A nanobody against a bacterial DUF1905 protein

A tryptophan on a β-strand is the landmark of this site on a bacterial DUF1905 domain-containing protein. Tyrosine, phenylalanine and proline side chains keep it company, and a lysine sits on a short helix. All structures and binding outcomes here come from computation, not measurement.

The target sequence is: MIDLNYEFEAELWPYYFQTAVEGPAPATPWVFLTMPAEASDEIRFFKKTRTGFGSVKLTITIGATTWKTSGFPSKEHNAFIIPVKKDVRKAEGITLGDRVAVQVHVALDPF

The starting nanobody is: DVQLQASGGGSVQAGGSLRLSCVASQNILDFLDMGWYRQVPGSQRERVALIFLEDGRVAGSVEGRFTISRDNAKNSIYLQMNNLKPEDSAVYYCRALSDDVYWGQGTQVTVSS

Predicted starting complex, target first:
Amino acid sequence: MIDLNYEFEAELWPYYFQTAVEGPAPATPWVFLTMPAEASDEIRFFKKTRTGFGSVKLTITIGATTWKTSGFPSKEHNAFIIPVKKDVRKAEGITLGDRVAVQVHVALDPF
Amino acid sequence: DVQLQASGGGSVQAGGSLRLSCVASQNILDFLDMGWYRQVPGSQRERVALIFLEDGRVAGSVEGRFTISRDNAKNSIYLQMNNLKPEDSAVYYCRALSDDVYWGQGTQVTVSS
């Protein structure tokens, strides 16, 4: 088991439908934050040598709230992006554009 | 590599229903999103539905008629198409996004008047 821990600040940003779709935009976007590039590089390195593919399971803490989710690789951000679900946003009183202190724990199975 | 297998197309009368299925060769929890696109000859593929986690959304043109869902245990997403209209006739494609974009082969939907 490889355990990685990160602490950083990140801004909450909106995620919408992909391009080339017409029709009314959703009223509420999905909300994400971006991991720092160095942390993402380290996680990608360990995943590449083991699976070489896909999302990573994370345990995230913002304020008093801790929850499990996935970090998803993003070519655009050159980093993992993390969804911040509505229940967490309500509990912590945070919204789009806020910068928040984030703790991330990643447990990776040995190769 | 990643493979997506779409099925469930066919011919149906206007007002009818069909359910499309897309089975992935890997754990669908590893994708950022999955969805359904459709294409008529001579046009670009257009997005019909997208699902992220448990939050599914459809294009305005099919709102109230189509529903996207997923079954993590079966590594599948579905498109339930109700009250079908002739303008829904197209080839429907399953798409998944991670660090790259993956497409399934199309499944034909034909709706007659």
């Amino acid at each position: 088991m490889i355990d990685l821990n990160y602490e950083f600040e990140a801004e909450l940003w909106p995620y919408y439908f992909q391009t080339a779709v017409e029709g009314p935009a959703p009223a509420t976007p999905w909300v994400f934050l971006t991991m720092p590039a160095e942390a993402s590089d380290e996680i990608r390195f360990f995943k590449k040598t083991r699976t070489g593919f896909g999302s990573v399971k994370l345990t995230i803490t913002i304020g008093a709230t801790t929850w499990k989710t996935s970090g998803f690789p993003s070519k655009e951000h050159n980093a993992f992006i993390i969804p911040v679900k509505k229940d967490v946003r309500k509990a912590e009183g945070i919204t789009l554009g806020d910068r928040v202190a984030v703790q991330v724990h990643v447990a990776l199975d040995p190769f | 590599d990643v493979q997506l297998q779409a099925s469930g197309g066919g011919s149906v009368q206007a007002g009818g229903s069909l359910r499309l299925s897309c089975v992935a060769s890997q754990n669908i929890l590893d994708f950022l999103d999955m969805g359904w696109y459709r294409q008529v000859p001579g046009s670009q593929r257009e997005r019909v539905a997208l699902i992220f986690l448990e939050d599914g959304r459809v294009a305005g043109s099919v709102e109230g008629r189509f529903t996207i869902s997923r079954d993590n245990a079966k590594n599948s997403i579905y498109l339930q198409m109700n009250n079908l209209k002739p303008e829904d006739s197209a080839v429907y494609y399953c798409r998944a996004l991670s660090d790259d974009v993956y497409w399934g082969q199309g499944t034909q939907v034909t709706v007659s008047s």

Numbering runs sequentially along each chain and follows no antibody scheme. The target's strands carry that tryptophan, Trp30, along with Tyr15, Phe32, Phe72, Pro73 and Pro83. Its loops supply Phe17, Thr28, Pro29, Phe53 and Ser55, and the lysine is Lys75. Every swap is in the binder, and each mutant is built from and compared with the incumbent, the best design so far.

The first mutant changes leucine 50 to asparagine in CDR2, where the leucine rests against the target's Phe17 and Trp30. It is predicted to bind more weakly and has no reliable docked position. A polar amide is probably a poor partner for these aromatic rings.

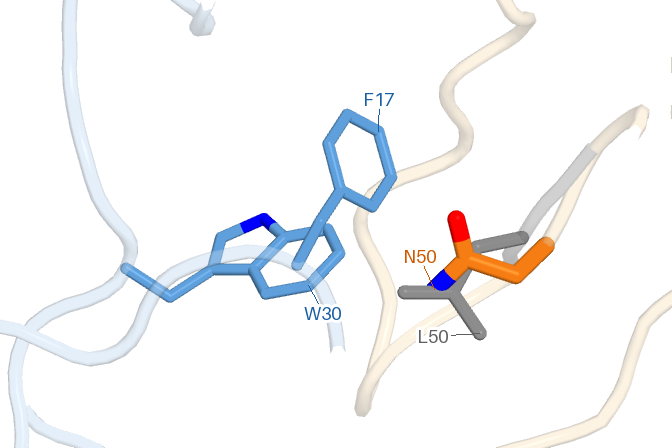
Leucine 50 to asparagine, overlaid on the incumbent's pose near target Phe17 and Trp30, with the old side chain gray, the new orange and target residues blue. Only one of the repeated predictions is pictured each time, with dashes for its possible hydrogen bonds; the text goes by what most predictions agree on, which may be fewer bonds.

Next come aspartate 33 to methionine in CDR1, with phenylalanine 52 to asparagine and glutamate 54 to aspartate in CDR2. Asp33 hydrogen-bonds to the target's Tyr15, Phe52 lies against its Trp30, Phe32, Phe72 and Pro83, and Glu54 has no stable partner. Together the swaps are predicted to weaken binding. No convincing complex forms in the model. Putting an amide among so many rings is a plausible cause, though this mutant cannot separate the swaps.

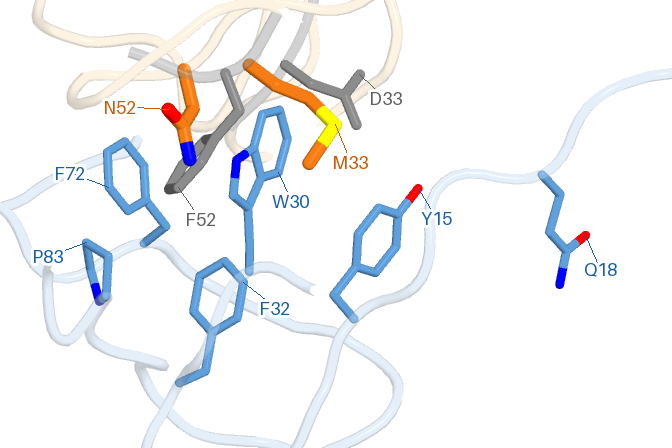
Phenylalanine 52 to asparagine and aspartate 33 to methionine, with target Tyr15, Trp30, Phe32, Phe72 and Pro83.

Phenylalanine 31 to methionine replaces a CDR1 ring that leans on the target's Phe53. The prediction is weaker binding, and the placement becomes uncertain. A flexible chain may be a poor substitute for ring-to-ring contact.

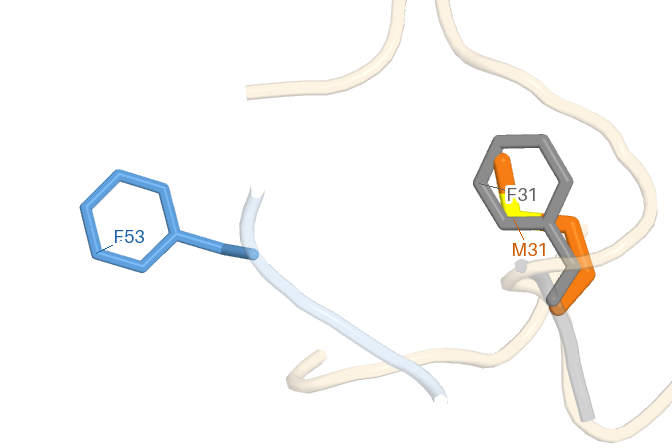
Phenylalanine 31 to methionine beside target Phe53.

Aspartate 33 to methionine now appears alone, giving up the hydrogen bond to the target's Tyr15. This mutant is predicted to bind more tightly and becomes the incumbent. Met33 nestles against the target's Tyr15, Trp30 and Phe32, which probably favor a pliable hydrophobic chain over a partly buried charge. The binder's Ala59 also reaches target Phe17, while its framework Arg47 loses a hydrogen bond to the backbone of target Gln18. The earlier triple mutant's setback therefore likely involved position 52 or 54.

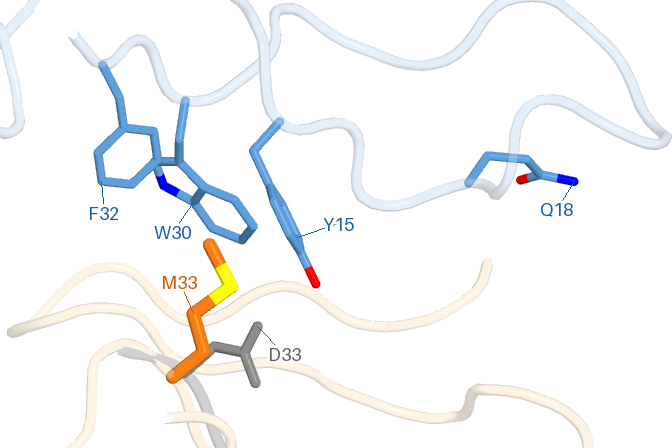
Aspartate 33 to methionine, with target Tyr15, Gln18, Trp30 and Phe32.

Leucine 50 to alanine trims the side chain that meets the target's Phe17 and Trp30. The swap is predicted to weaken binding. Ala50 keeps Phe17 but misses Trp30, and the binder's Ala59 loses Phe17. With these neighbors, a methyl group seems to leave the space underfilled.

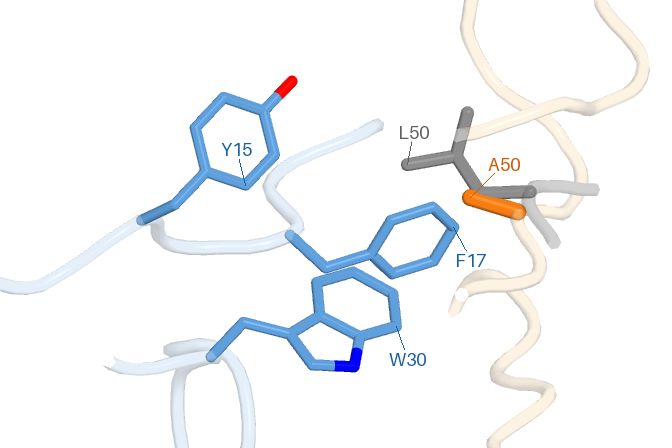
Leucine 50 to alanine, with target Tyr15, Phe17 and Trp30.

In CDR3, aspartate 99 to leucine alters a residue that only grazes the target's Phe53, Pro73 and Lys75. The mutant is predicted to bind much more weakly, and the model cannot place it with confidence. Such light contacts hardly explain this, although a negative charge near the lysine may matter.

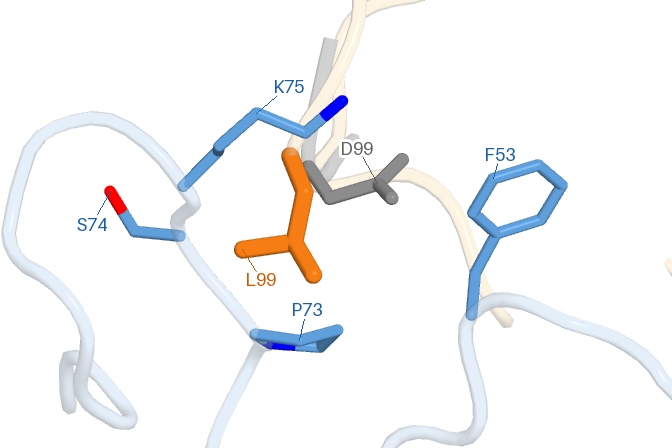
Aspartate 99 to leucine, overlaid on the incumbent's pose near target Phe53, Pro73 and Lys75.

Leucine 50 to phenylalanine puts a ring where the leucine touches the target's Phe17 and Trp30. Much weaker binding is predicted, with no dependable pose. The rigid ring is probably too large for the gap, however well it matches its neighbors chemically.

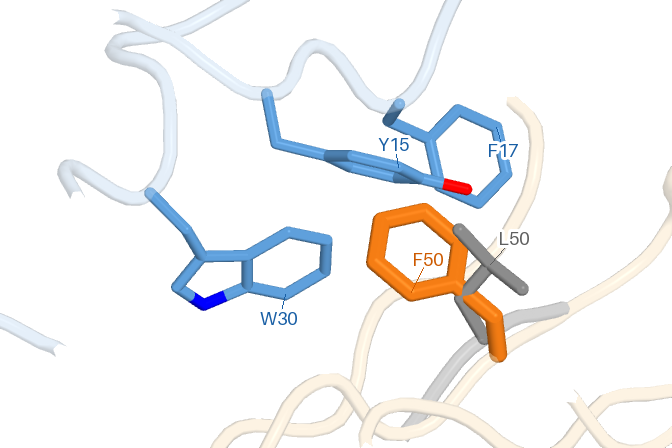
Leucine 50 to phenylalanine, overlaid on the incumbent's pose near target Tyr15, Phe17 and Trp30.

Phenylalanine 52 to valine shrinks a side chain that now contacts the target's Trp30, Phe32 and Pro83. It is predicted to strengthen binding, and Val52 is carried forward. The valine keeps only Trp30, and the binder's Met33 loses touch with that ring. However, the binder's Leu53 settles onto target Phe72 and Pro83, and its Asp55 gains a backbone hydrogen bond to Trp30. Removing bulk seems to let CDR2 seat more closely.

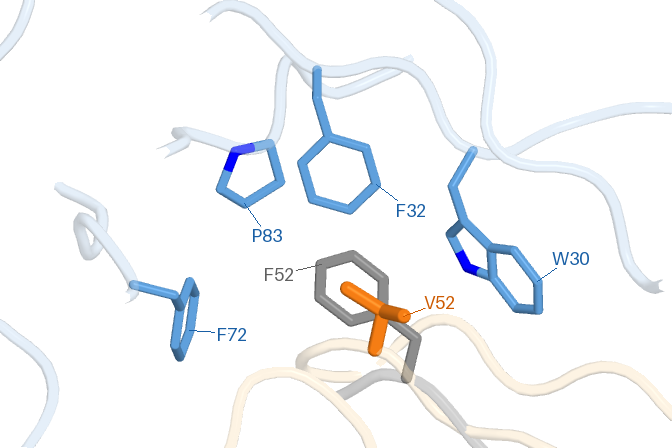
Phenylalanine 52 to valine, with target Trp30, Phe32, Phe72 and Pro83.

The next mutant combines valine 52 to alanine, leucine 53 to valine and arginine 57 to aspartate, all in CDR2. Val52 touches the target's Trp30, Leu53 covers its Phe72 and Pro83, and Arg57 lies along its Phe17 and Trp30 while hydrogen-bonding to its Thr28 backbone. The combination is predicted to bind far more weakly and finds no settled position. Lost hydrophobic surface and the reversed charge could both contribute, but no single swap can be blamed.

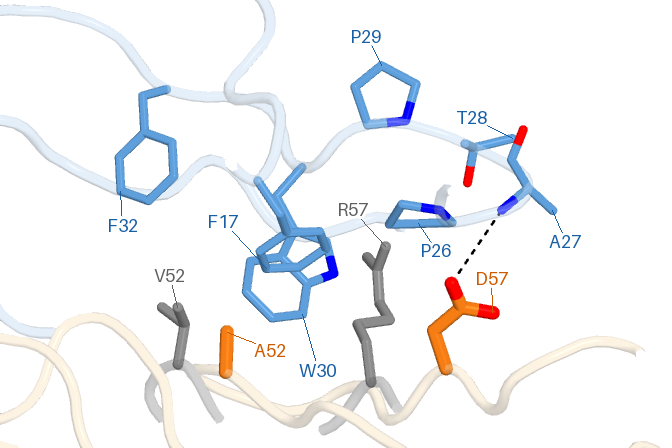
Arginine 57 to aspartate and valine 52 to alanine, with target Phe17, Thr28, Pro29, Trp30 and Phe32.

Phenylalanine 31 to leucine, leucine 53 to lysine and aspartate 99 to asparagine also arrive together. By now Phe31 merely brushes the target's Phe72, and Asp99 its Phe53 and Lys75, while Leu53 sits against its Phe72 and Pro83. These swaps are predicted to weaken binding greatly, leaving the docking unresolved. A charge on a hydrophobic patch and the loss of an acid near Lys75 are both suspects, neither isolated here.

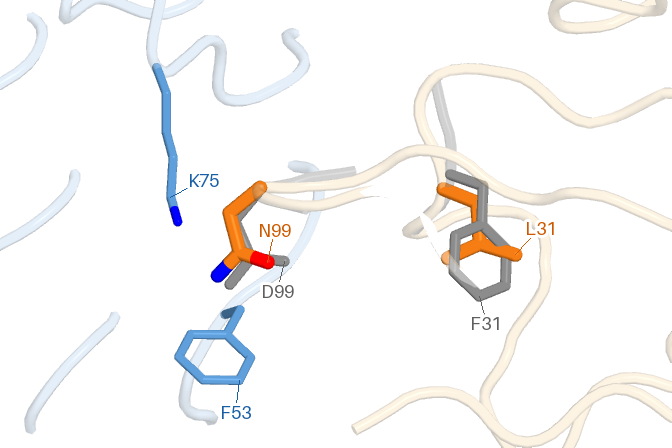
Aspartate 99 to asparagine and phenylalanine 31 to leucine, overlaid on the incumbent's pose with target Phe53 and Lys75.

Aspartate 55 to tryptophan changes a CDR2 residue that hugs the target's Trp30 and hydrogen-bonds to it, partly through backbone. This mutant is predicted to bind far more weakly. No credible pose emerges, perhaps because an indole crowds a close approach that a short polar side chain permits.

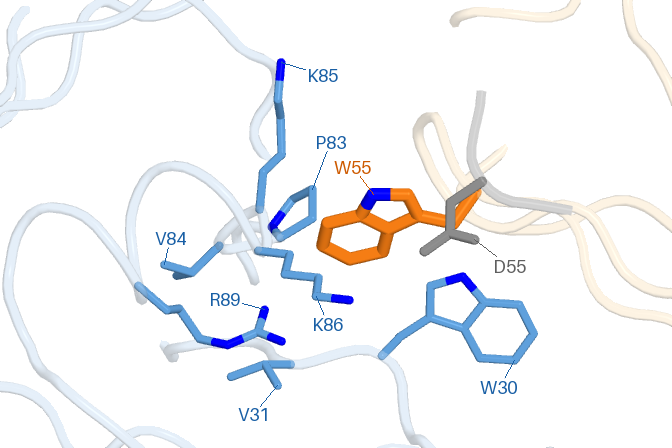
Aspartate 55 to tryptophan, overlaid on the incumbent's pose near target Trp30, Pro83 and Lys85.

Another mutant joins leucine 32 to methionine in CDR1 with leucine 50 to alanine and valine 58 to leucine in CDR2. Leu32 contacts the target's Phe32, Phe72 and Ile81, Leu50 its Phe17 and Trp30, and Val58 just skims its Phe17. The set is predicted to strengthen binding, and all three swaps enter the incumbent. Met32 keeps Phe32 and Phe72 and trades Ile81 for Tyr15. Ala50 now reaches both Phe17 and Trp30, while Leu58 stays marginal. The binder's Met33 regains Trp30, and its Asp55 retains only the backbone hydrogen bond to that residue. Credit cannot be divided, but alanine's changed fortunes suggest that the best size at 50 depends on its surroundings.

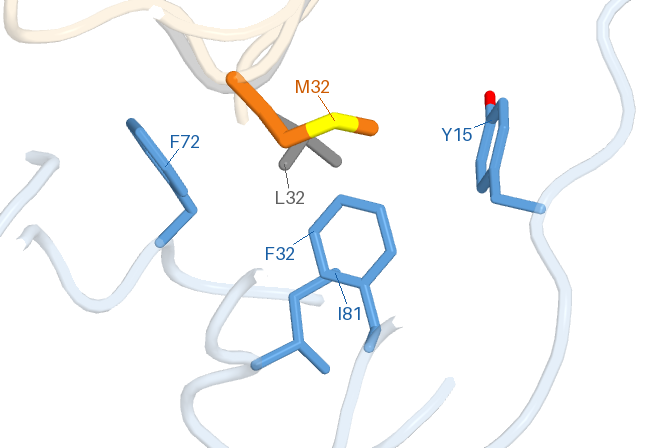
Leucine 32 to methionine, with target Tyr15, Phe32, Phe72 and Ile81.

Serine 98 to glycine affects a CDR3 residue with no lasting target contact. Predicted binding is about the same, so the incumbent stays. The glycine is equally detached, and the neighboring Asp99 slips off the target's Pro73 and Lys75, suggesting that those close contacts contribute little.

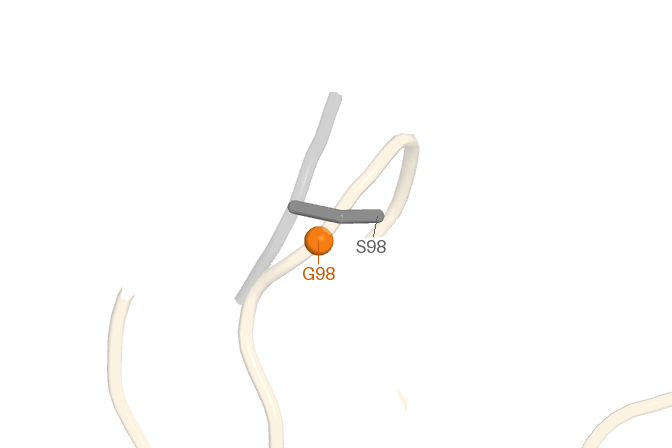
Serine 98 to glycine, with no target residue close enough to draw.

Arginine 57 to asparagine shortens a side chain that stretches over the target's Phe17, Thr28 and Trp30 and hydrogen-bonds to the backbone of its Thr28 and Pro29. The swap is predicted to weaken binding sharply. Asn57 still touches Phe17 and Trp30 and bonds to Thr28, but the Pro29 bond and the snug fit against Thr28 are gone. The binder's Leu53 loses target Phe72 and its Ala59 loses Phe17, though its Val52 gains Phe32. Arginine's reach and guanidinium group probably anchor the whole loop.

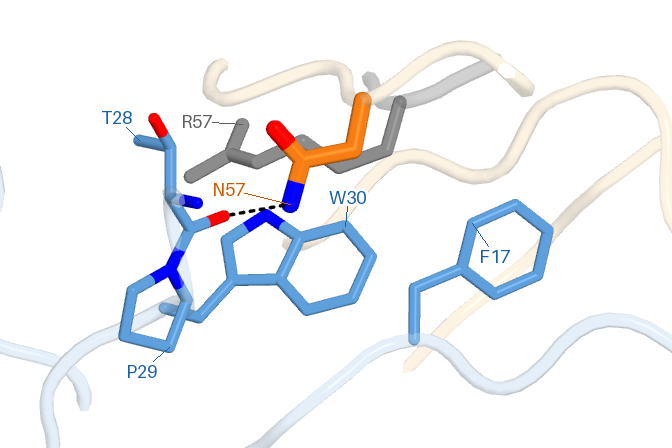
Arginine 57 to asparagine, with target Phe17, Thr28, Pro29 and Trp30.

Valine 52 to isoleucine adds a carbon to a residue now touching the target's Trp30 and Pro83. The mutant is predicted to bind about as well, and valine is retained. Ile52 keeps Trp30 and exchanges Pro83 for Phe32, apparently an even trade.

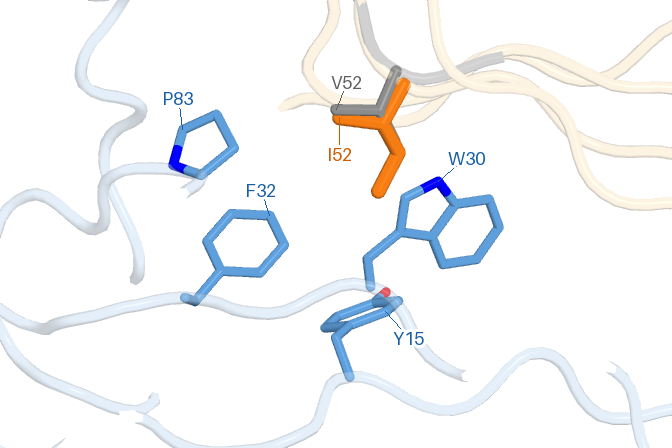
Valine 52 to isoleucine, with target Tyr15, Trp30, Phe32 and Pro83.

Leucine 29 to alanine trims a CDR1 residue in glancing contact with the target's Ser55 and Phe72. The prediction hardly moves, and the swap is not kept. Ala29 makes a backbone hydrogen bond to Ser55, and the leucine side chain seems dispensable.

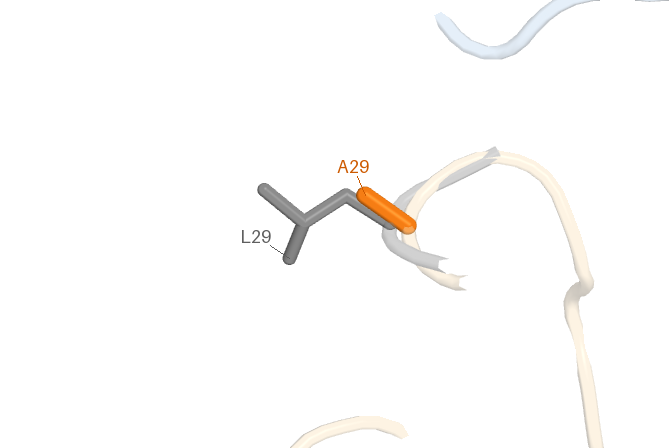
Leucine 29 to alanine, with no target residue close enough to draw.

Leucine 53 to arginine introduces a charge where the leucine covers the target's Phe72 and Pro83. This mutant is predicted to bind much more weakly. The binder shifts, and Arg53 makes only faint contact with the target's Thr69, Ser70 and Pro83. The binder's Met32 loses target Tyr15, and its Asp99 loses Lys75. The patch likely needs a nonpolar cover, which would also fit the earlier mutant carrying lysine here.

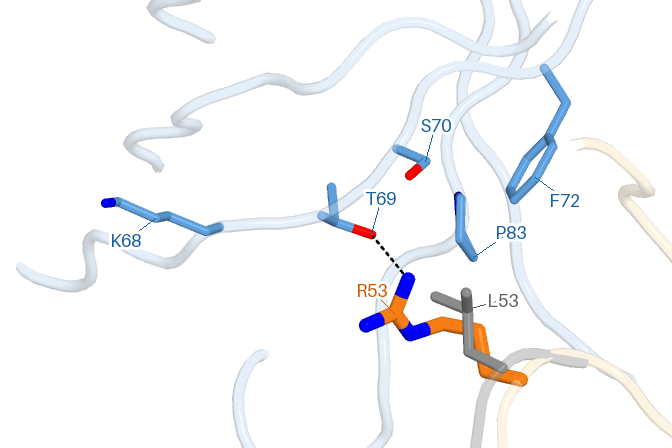
Leucine 53 to arginine, with target Thr69, Ser70, Phe72 and Pro83.

The best design overall thus carries Met32, Met33, Ala50, Val52 and Leu58. It is predicted to bind far more tightly than the starting nanobody, with a confidently modelled interface.

Its sequence is: DVQLQASGGGSVQAGGSLRLSCVASQNILDFMMMGWYRQVPGSQRERVAAIVLEDGRLAGSVEGRFTISRDNAKNSIYLQMNNLKPEDSAVYYCRALSDDVYWGQGTQVTVSS

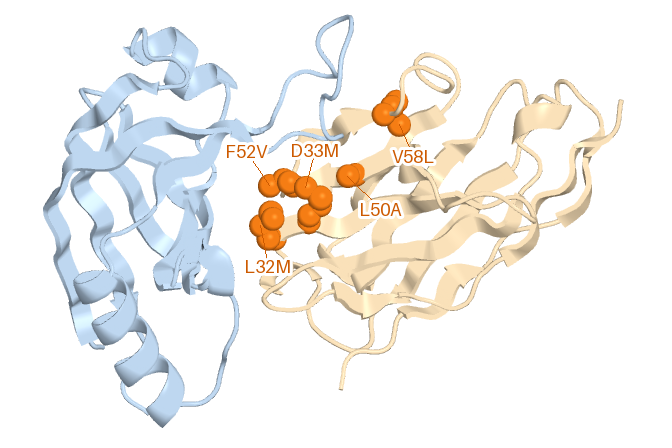
The final complex, with the target pale blue, the binder pale orange and side chains that differ from the start as orange spheres.

The predictions favor a binder that surrounds the target's Trp30 and neighboring rings with modestly sized hydrophobic side chains. In CDR1, that means methionine rather than aspartate at 33, against target Tyr15 and Trp30. Methionine at 32 fits against Tyr15, Phe32 and Phe72, though it is never tested alone. In CDR2, they favor valine or isoleucine at 52, leucine at 53 over target Phe72 and Pro83, and an aliphatic residue at 50, either leucine or, with suitable neighbors, alanine.

The favored polar residues are the binder's Arg57, reaching the target backbone at Thr28 and Pro29, its compact Asp55 beside Trp30, and its Asp99 near Lys75. The model also shows the binder's Asp100 in a salt bridge with Lys75, its Asp30 hydrogen-bonded to target Ser55 and its Arg47 to the backbone of target Phe17, all untested by swaps. Binder positions 29 and 98 appear tolerant. The predictions argue against aromatic bulk at 50, 52 or 55, an amide at 50, a positive charge at 53, a shorter residue at 57 and leucine at 99, and they give no reason to replace the binder's Phe31.